# Mutational analysis of a minibinder against Corynebacterium phosphoglycerate dehydrogenase

The target was phosphoglycerate dehydrogenase from Corynebacterium.

Target sequence: MKYAIEPKPWEETIAVLDAAGFERTALSDASFLIYTGDGTDFPDPLPENIGFVQIPSAGVDHVLDAMKDSAVPWSNAAGVYDNTVAESTIALLLAQLHAHRRVNGTFDSYADMEAHTSYLYDDKTVAIIGAGGIGKRLISMLSGFGPRIIAVNRSGNPVEGADETYPISQVEKVWPKADYFVLIAPLTPATRHMVDAEAFTQMPNHAVVVNVGRGPLIKTEDLVAALEAGEIAGAALDVTDPEPLPEEHPLWQDKRVVITPHIANTQRSVREKIGAHTVKVAKAFAAGEQLPTLVDPKAGY

Starting binder sequence: GMTTAEQIMELLDEMDYVDALMLVRENVPDPEGDFKEELSQMGTREEAMEFIEDWLEGLPEDELQEILEAAEEELS

A model of the two together, with the target as the first chain:
């Protein structure tokens, strides 16, 4: 089966497609298109030989104009990167719990690390604030560690693998009930600064907050104050507010805080993983099956 | 009764997905770009509609009425 990848010929993606027996060609000869652009250069018109379009992101708002008049199915990357973000979340949580910020290049760090190391296995409760795709994958992965799980989602409907579920509108009931809090909910007017001074006051003093969602989910000034007051034990942040976090910011110097530079799902990971996903989509297309990540299944079709 | 946000969501549910996304992108006030940035991460109709409803529930009534009028016009 022949494909085009335009405008950027991602080598990692091409290697995966080639290894699976697909042939890269010009757009005019291809059966499907992997569109790697920002929407400003989408082919217009799309050649009639193209049977479907693959978008390497979950969202497609950059190509809405092209999709509106399109006669072919479109596939996105919904769920493709969920495992990567979930794994990064576990890495951040464990790095904080095991006091990895206190490593100093010598064994003199033993006493400091021993005093601050804790374990996920010690009958802990993890609250997952945002039990969407990433949150559900995280819950599944955490089953191997064995904590109690509180899930927070829009509806409060039960989530598989969660011991309790709350709607986001009742998130304040969760702060006193968990040891570790993972933030992966979307940013909305209601979730902006939902982790503020009052939230920190309600958390146990040994709490750890992990943010892999959006920086403004946490009110940064209140996080600094809560750490200084001993109201929580630490944080692990892949996102910050502001972003980038200024180099002089006190959070950089706090050994209770792990910070990564928004790398939970890297662009390299995108290029590697979208190849494998596109192979699955192309095989479904060739078999006449529904595409696994079909973007716009029209109601009642 | 239904809230204004719920009325908007009922109308969006009648639209093709692309049309619904275009309408909200054009009509939801987004001076900081946060709405569009989050929407760009939503990979299913269900996820997008849940996010949109949550966002709308946080908006002032006068903004909701403008969005409702735009949605009604799209379907007329």
């Amino acid at each position: 089966m022949k494909y085009a990848i335009e405008p950027k010929p991602w080598e990692e993606t091409i290697a995966v497609l080639d290894a699976a027996g697909f042939e890269r060609t010009a757009l005019s000869d291809a059966s499907f298109l992997i569109y790697t652009g920002d929407g400003t250069d989408f082919p217009d018109p799309l050649p009639e030989n193209i049977g479907f379009v693959q978008i390497p992101s979950a969202g497609v708002d950059h190509v809405l104009d092209a999709m509106k008049d399109s006669a072919v199915p479109w596939s996105n990357a919904a769920g493709v990167y969920d495992n990567t973000v979930a794994e990064s979340t576990i890495a951040l949580l464990l790095a904080q719990l095991h006091a990895h910020r206190r490593v100093n290049g010598t064994f003199d760090s033993y006493a400091d690390m021993e005093a601050h190391t804790s374990y996920l296995y010690d009958d802990k409760t993890v609250a997952i604030i945002g039990a969407g795709g990433i949150g559900k994958r995280l819950i599944s992965m955490l089953s191997g560690f064995g904590p109690r799980i509180i899930a927070v989602n829009r509806s409060g409907n039960p989530v598989e693998g969660a011991d309790e579920t709350y709607p986001i509108s009742q998130v304040e009931k969760v702060w006193p009930k968990a040891d570790y809090f993972v933030l992966i909910a979307p940013l909305t007017p209601a979730t902006r600064h939902m982790v503020d001074a009052e939230a920190f006051t309600q958390m146990p003093n040994h709490a750890v907050v992990v943010n892999v969602g959006r920086g403004p989910l946490i009110k940064t000034e209140d996080l600094v104050a809560a750490l200084e007051a001993g109201e929580i034990a630490g944080a692990a942040l892949d996102v910050t507010d502001p972003e980038p976090l200024p180099e002089e910011h006190p959070l950089w110097q706090d050994k209770r805080v792990v910070i990564t530079p928004h790398i939970a799902n890297t662009q390299r990971s995108v290029r590697e993983k979208i190849g494998a996903h596109t192979v699955k989509v192309a095989k479904a297309f060739a078999a006449g099956e529904q595409l696994p990540t079909l973007v716009d299944p029209k109601a009642g079709y | 009764g239904m809230t204004t946000a719920e009325q908007i969501m009922e109308l969006l549910d009648e639209m093709d997905y692309v049309d619904a996304l275009m309408l909200v992108r054009e009509n939801v006030p987004d001076p900081e770009g946060d709405f569009k940035e989050e929407l760009s991460q939503m990979g299913t109709r269900e996820e997008a509609m849940e996010f949109i409803e949550d966002w709308l529930e946080g908006l002032p009534e006068d903004e909701l009425q403008e969005i409702l009028e735009a949605a009604e016009e799209e379907l007329s």

All structures and binding effects described here were computed, not measured, and may be mistaken.

## Trial 1: S40K/G58A

S40K/G58A left predicted affinity about the same, and the starting binder remained the working design. In binder helix 3, K40 only repeated the serine's backbone hydrogen bond to target G59, and its charge found no partner. In helix 4, the added methyl group of A58 rested against target P189, which glycine had only grazed.

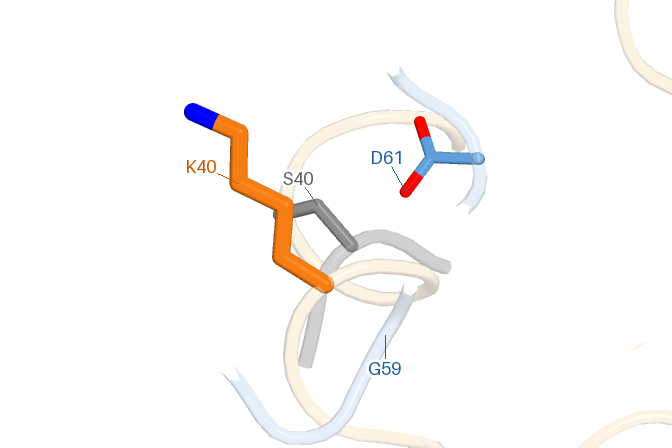
S40K beside target G59 and D61, with the old side chain in gray, the new one in orange and target residues in blue. These views use one predicted model apiece and draw its polar contacts as dashes; the description keeps to bonds found in a majority of the models.

## Trial 2: F51L/W55Y

Predicted binding was much weaker with F51L/W55Y, and the pair was dropped. In binder helix 4, F51 had lain against target P186 and T188, and W55 against target L187, T188 and P189. The variant could not be placed reliably, so its contacts were unknown. The smaller side chains may have covered this largely nonpolar loop poorly, although their separate effects were unresolved.

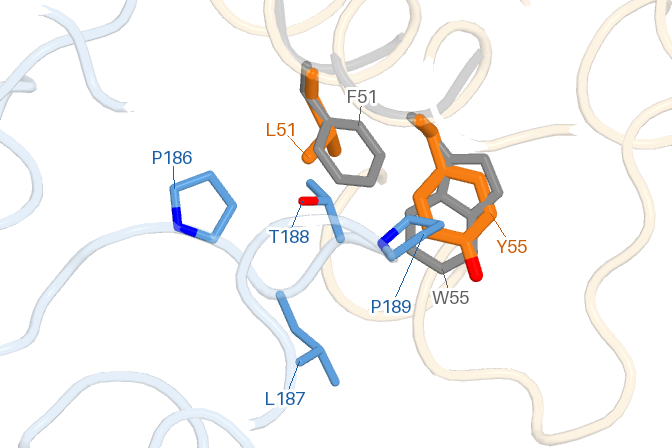
F51L/W55Y laid onto the earlier design's pose, with target P186, L187, T188 and P189.

## Trial 3: E38T

E38T was expected to reduce affinity sharply and was rejected. From binder helix 3, E38 had formed a salt bridge with target R214 and a hydrogen bond to the backbone of target L187, while packing against both residues and P186. T38 retained only the P186 contact and a hydrogen bond to R214. Threonine probably lacked the reach and charge this site favored, and a new salt bridge from binder D34 to target R214 did not compensate.

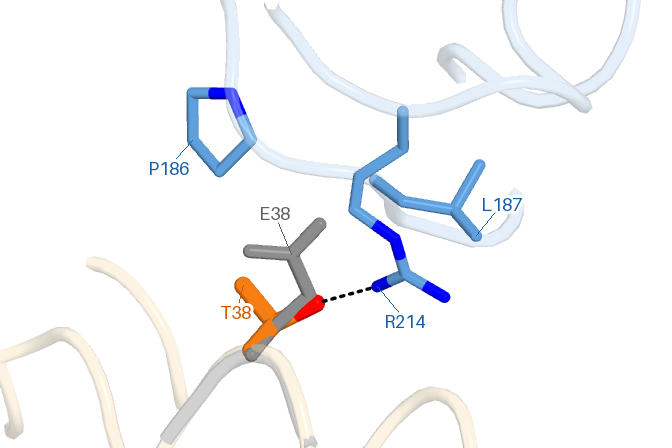
E38T with target P186, L187 and R214.

## Trial 4: M22K/G58A

With M22K/G58A, predicted affinity rose substantially, and this variant became the working design. In binder helix 2, M22 had packed against target L64 and K68, whereas K22 formed a salt bridge with target D65. Binder A58 again rested on target P189. Nearby in helix 2, Y17 shifted from target D296 to make backbone hydrogen bonds with target P297 and K298. The new charge pair was a plausible contributor, since G58A had brought no gain alongside S40K, but neither mutation was tested alone.

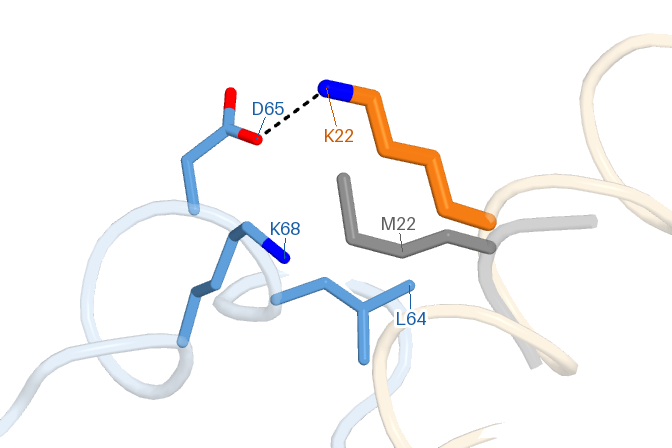
M22K with target L64, D65 and K68.

## Trial 5: R45Y/A58D

The modelled interface deteriorated with R45Y/A58D, so the working design was kept. In binder helix 4, R45 had hydrogen-bonded to the backbone of target K298 and G300, while Y45 merely packed against G300. Binder D58 kept the contact with target P189 and added a hydrogen bond to the backbone of target A190. Binder Y17 and V18 also lost some packing. A looser hold on the target's C-terminal tail could explain the result, but a cost from the new charge at position 58 could not be excluded.

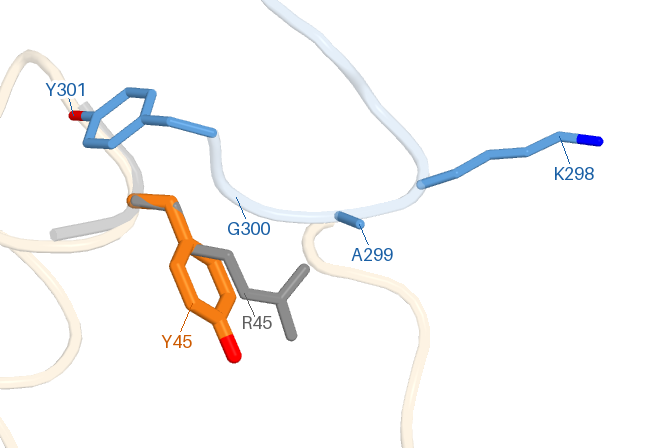
R45Y with target K298, A299, G300 and Y301.

## Trial 6: D16L/Y17N

The D16L/Y17N variant was expected to be a far weaker binder and was discarded. Binder D16, in the loop before helix 2, had leaned on target K298, which L16 hardly reached. Binder Y17 had packed against target V295, A299 and G300 and made backbone hydrogen bonds to P297 and K298. N17 only brushed target A299 and Y301, and binder V18 and R45 also lost hydrogen bonds to the tail. Together, the mutations appeared to release much of this segment.

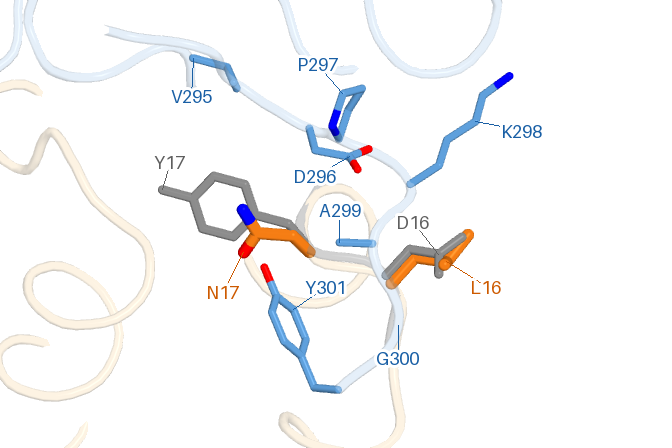
D16L/Y17N with the target tail from V295 to Y301.

## Trial 7: S40R

S40R was expected to enhance affinity and was carried into the working design. Binder R40 preserved the serine's backbone hydrogen bond to target G59. It added a salt bridge with target D61, a hydrogen bond to target H62, and packing against these residues and target S57. Binder R25 and L39 also gained contacts with target D61. Lysine had made no such side-chain contacts in trial 1, albeit in a different background, suggesting that arginine's reach and broad guanidinium group mattered beyond its charge.

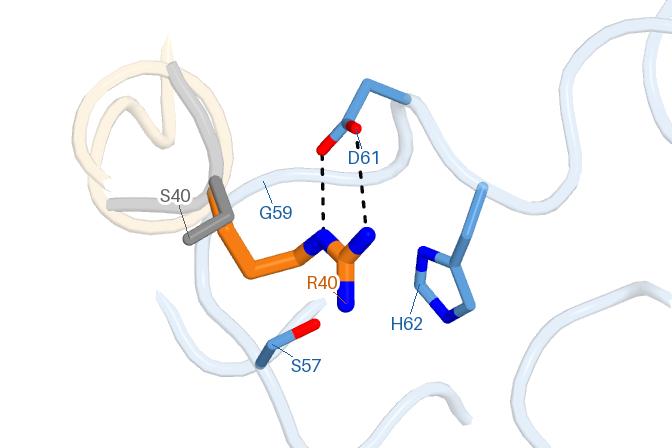
S40R with target S57, G59, D61 and H62.

## Trial 8: L21F/R45K

Predicted affinity fell with L21F/R45K, and neither mutation was retained. In binder helix 2, F21 packed against target L64 as leucine had. Binder K45 bonded to the backbone of target A299 instead of K298, and packed against Y301 instead of G300. Binder Y17 and V18 lost contacts too. Either the bulkier ring or the altered grip on the tail could have been responsible.

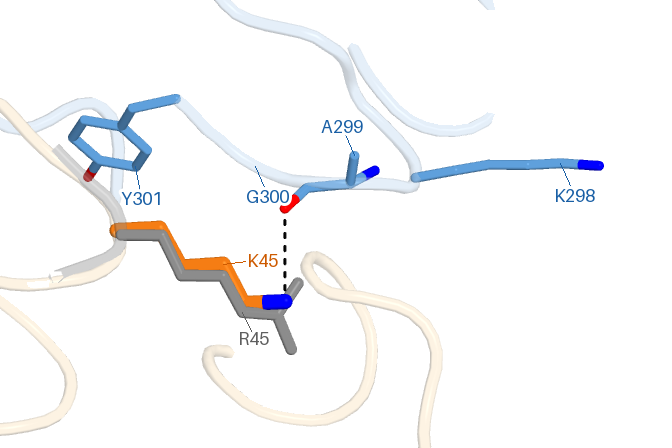
R45K with target K298, A299, G300 and Y301.

## Trial 9: E38Q

E38Q gave weaker predicted binding and was set aside. Binder Q38 kept the hydrogen bond to the backbone of target L187 and the packing against L187 and R214. It lost the salt bridge to target R214 and the contact with P186. Because glutamine is close to glutamate in size, this pointed to a role for the negative charge. The milder penalty than for E38T, though measured against a different computed working design, suggested that length also mattered.

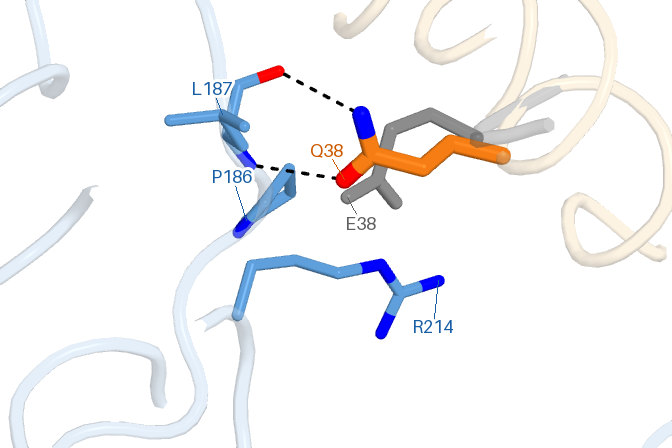
E38Q with target P186, L187 and R214.

## Trial 10: Y17F

Y17F made little difference to predicted affinity, and the working design kept its tyrosine. Binder F17 maintained the backbone hydrogen bonds to target P297 and K298 and the contact with G300, but no longer packed against V295 or A299. The hydroxyl therefore seemed dispensable. Set beside trial 6, this was consistent with an aromatic ring helping to seat the backbone, although Y17N was never tested alone.

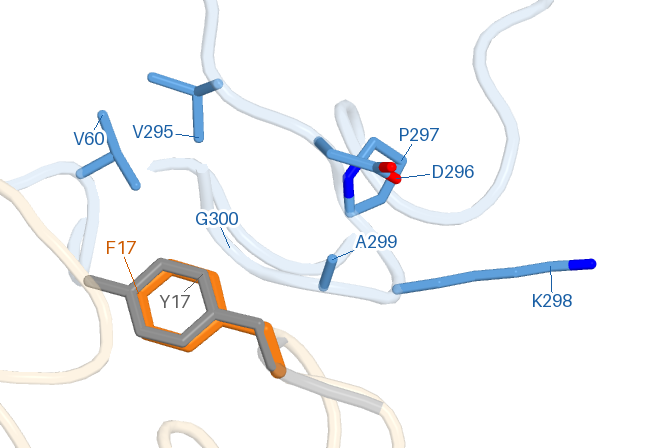
Y17F with target V60 and the tail from V295 to G300.

## Trial 11: V18I

The modelled interface was essentially unchanged by V18I, which was not adopted. Like valine, binder I18 sat against target L64, M67, K68 and P297 and made a backbone hydrogen bond to P297. This mostly nonpolar site apparently accommodated the extra carbon without benefiting from it.

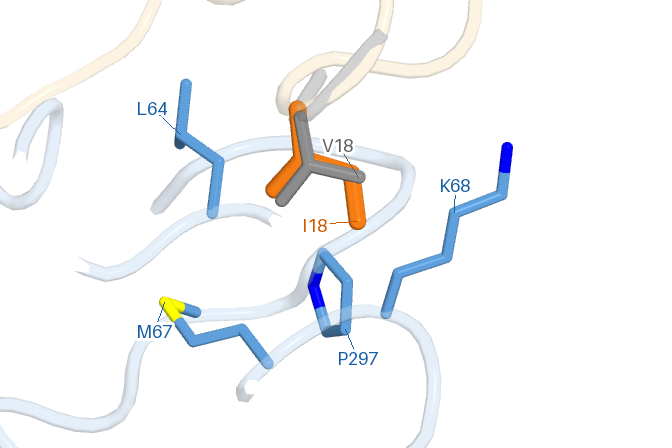
V18I with target L64, M67, K68 and P297.

## Trial 12: G43E

Predicted affinity fell steeply with G43E, so glycine was kept. Binder G43, in the loop between helices 3 and 4, had made a backbone hydrogen bond to target N76. E43 lost this bond, instead touching target A78 and bonding to the backbone of target G79, with its carboxylate close to target D82. Charge repulsion was a likely cause, perhaps compounded by the loss of glycine's backbone freedom.

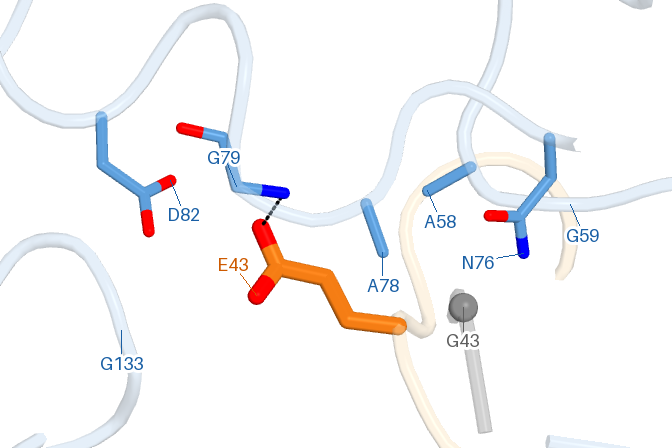
G43E with surrounding target residues, including N76, A78, G79 and D82.

## Trial 13: D34E/E50D

D34E/E50D was expected to bind about as well as the working design and did not replace it. In binder helix 3, E34 reproduced the aspartate's packing against target L187 and its salt bridge with target R192. In helix 4, D50 stayed against target R154 and gained a salt bridge to it. Both mutations preserved negative charge beside an arginine, which may explain why they were tolerated together.

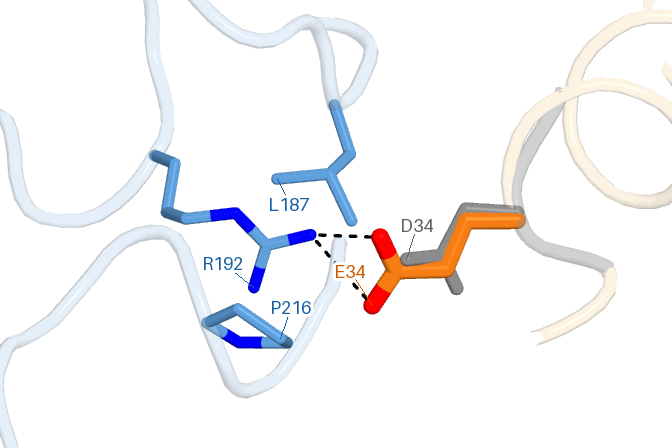
D34E with target L187, R192 and P216.

## Trial 14: D54R

D54R was expected to be a weaker binder and was not kept. In binder helix 4, D54 had formed a salt bridge with target R154. R54 packed against target R154 and I168, but the added contact apparently could not offset replacing an attractive charge pair with like charges.

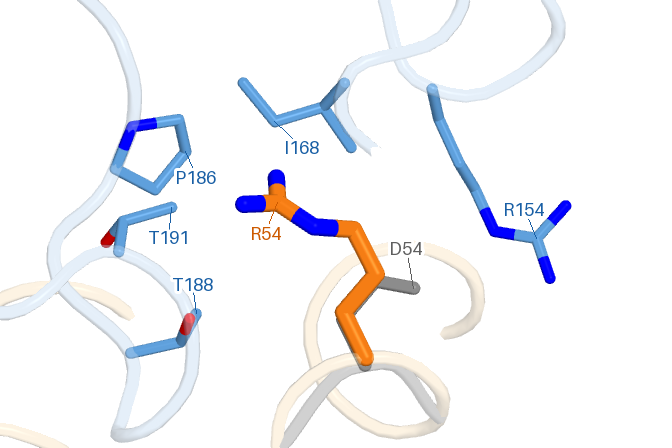
D54R with target R154, I168, P186, T188 and T191.

## Final design

The best design was that of trial 7, carrying M22K/S40R/G58A. Its predicted binding was much stronger than that of the starting binder, and its interface was modelled with confidence.

Final binder sequence: GMTTAEQIMELLDEMDYVDALKLVRENVPDPEGDFKEELRQMGTREEAMEFIEDWLEALPEDELQEILEAAEEELS

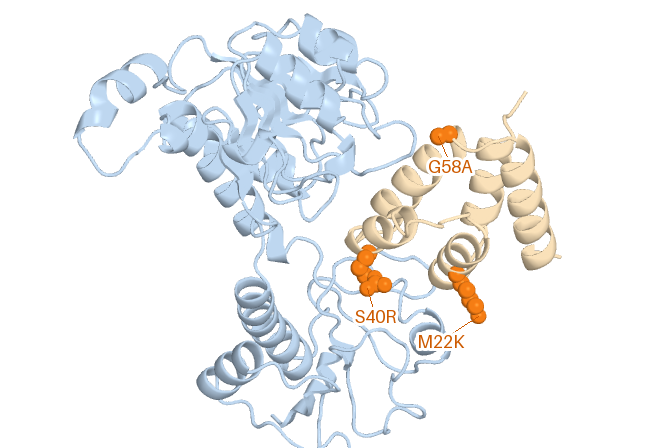
The final complex, with the target in pale blue, the binder in pale orange and the side chains that differ from the start as orange spheres.

## What the predictions favor

The predictions favored matching the target's local charges. Its acidic D61 and D65 suited basic binder residues: R40 and R25 at D61, and K22 at D65. Its arginines suited acidic binder residues: glutamate at 38 for R214, aspartate at 54 for R154, and apparently either acid at 34 for R192 and at 50 for R154.

Nonpolar packing and backbone hydrogen bonds carried the rest of the modelled interface. The large aromatics F51 and W55, with the small A58, covered the target's P186–P189 loop. Tyrosine or phenylalanine at binder position 17, valine or isoleucine at 18, and R45 held the target's C-terminal tail, while V18 and L21 met target L64. Glycine was preferred at binder position 43.

The predictions argued against neutralizing or shortening binder E38, reversing the charge of binder D54, and placing an acid at binder position 43 near target D82. They also disfavored shrinking F51 and W55 together, and the paired mutations that replaced Y17 with asparagine or removed R45, although individual contributions within those pairs remained uncertain.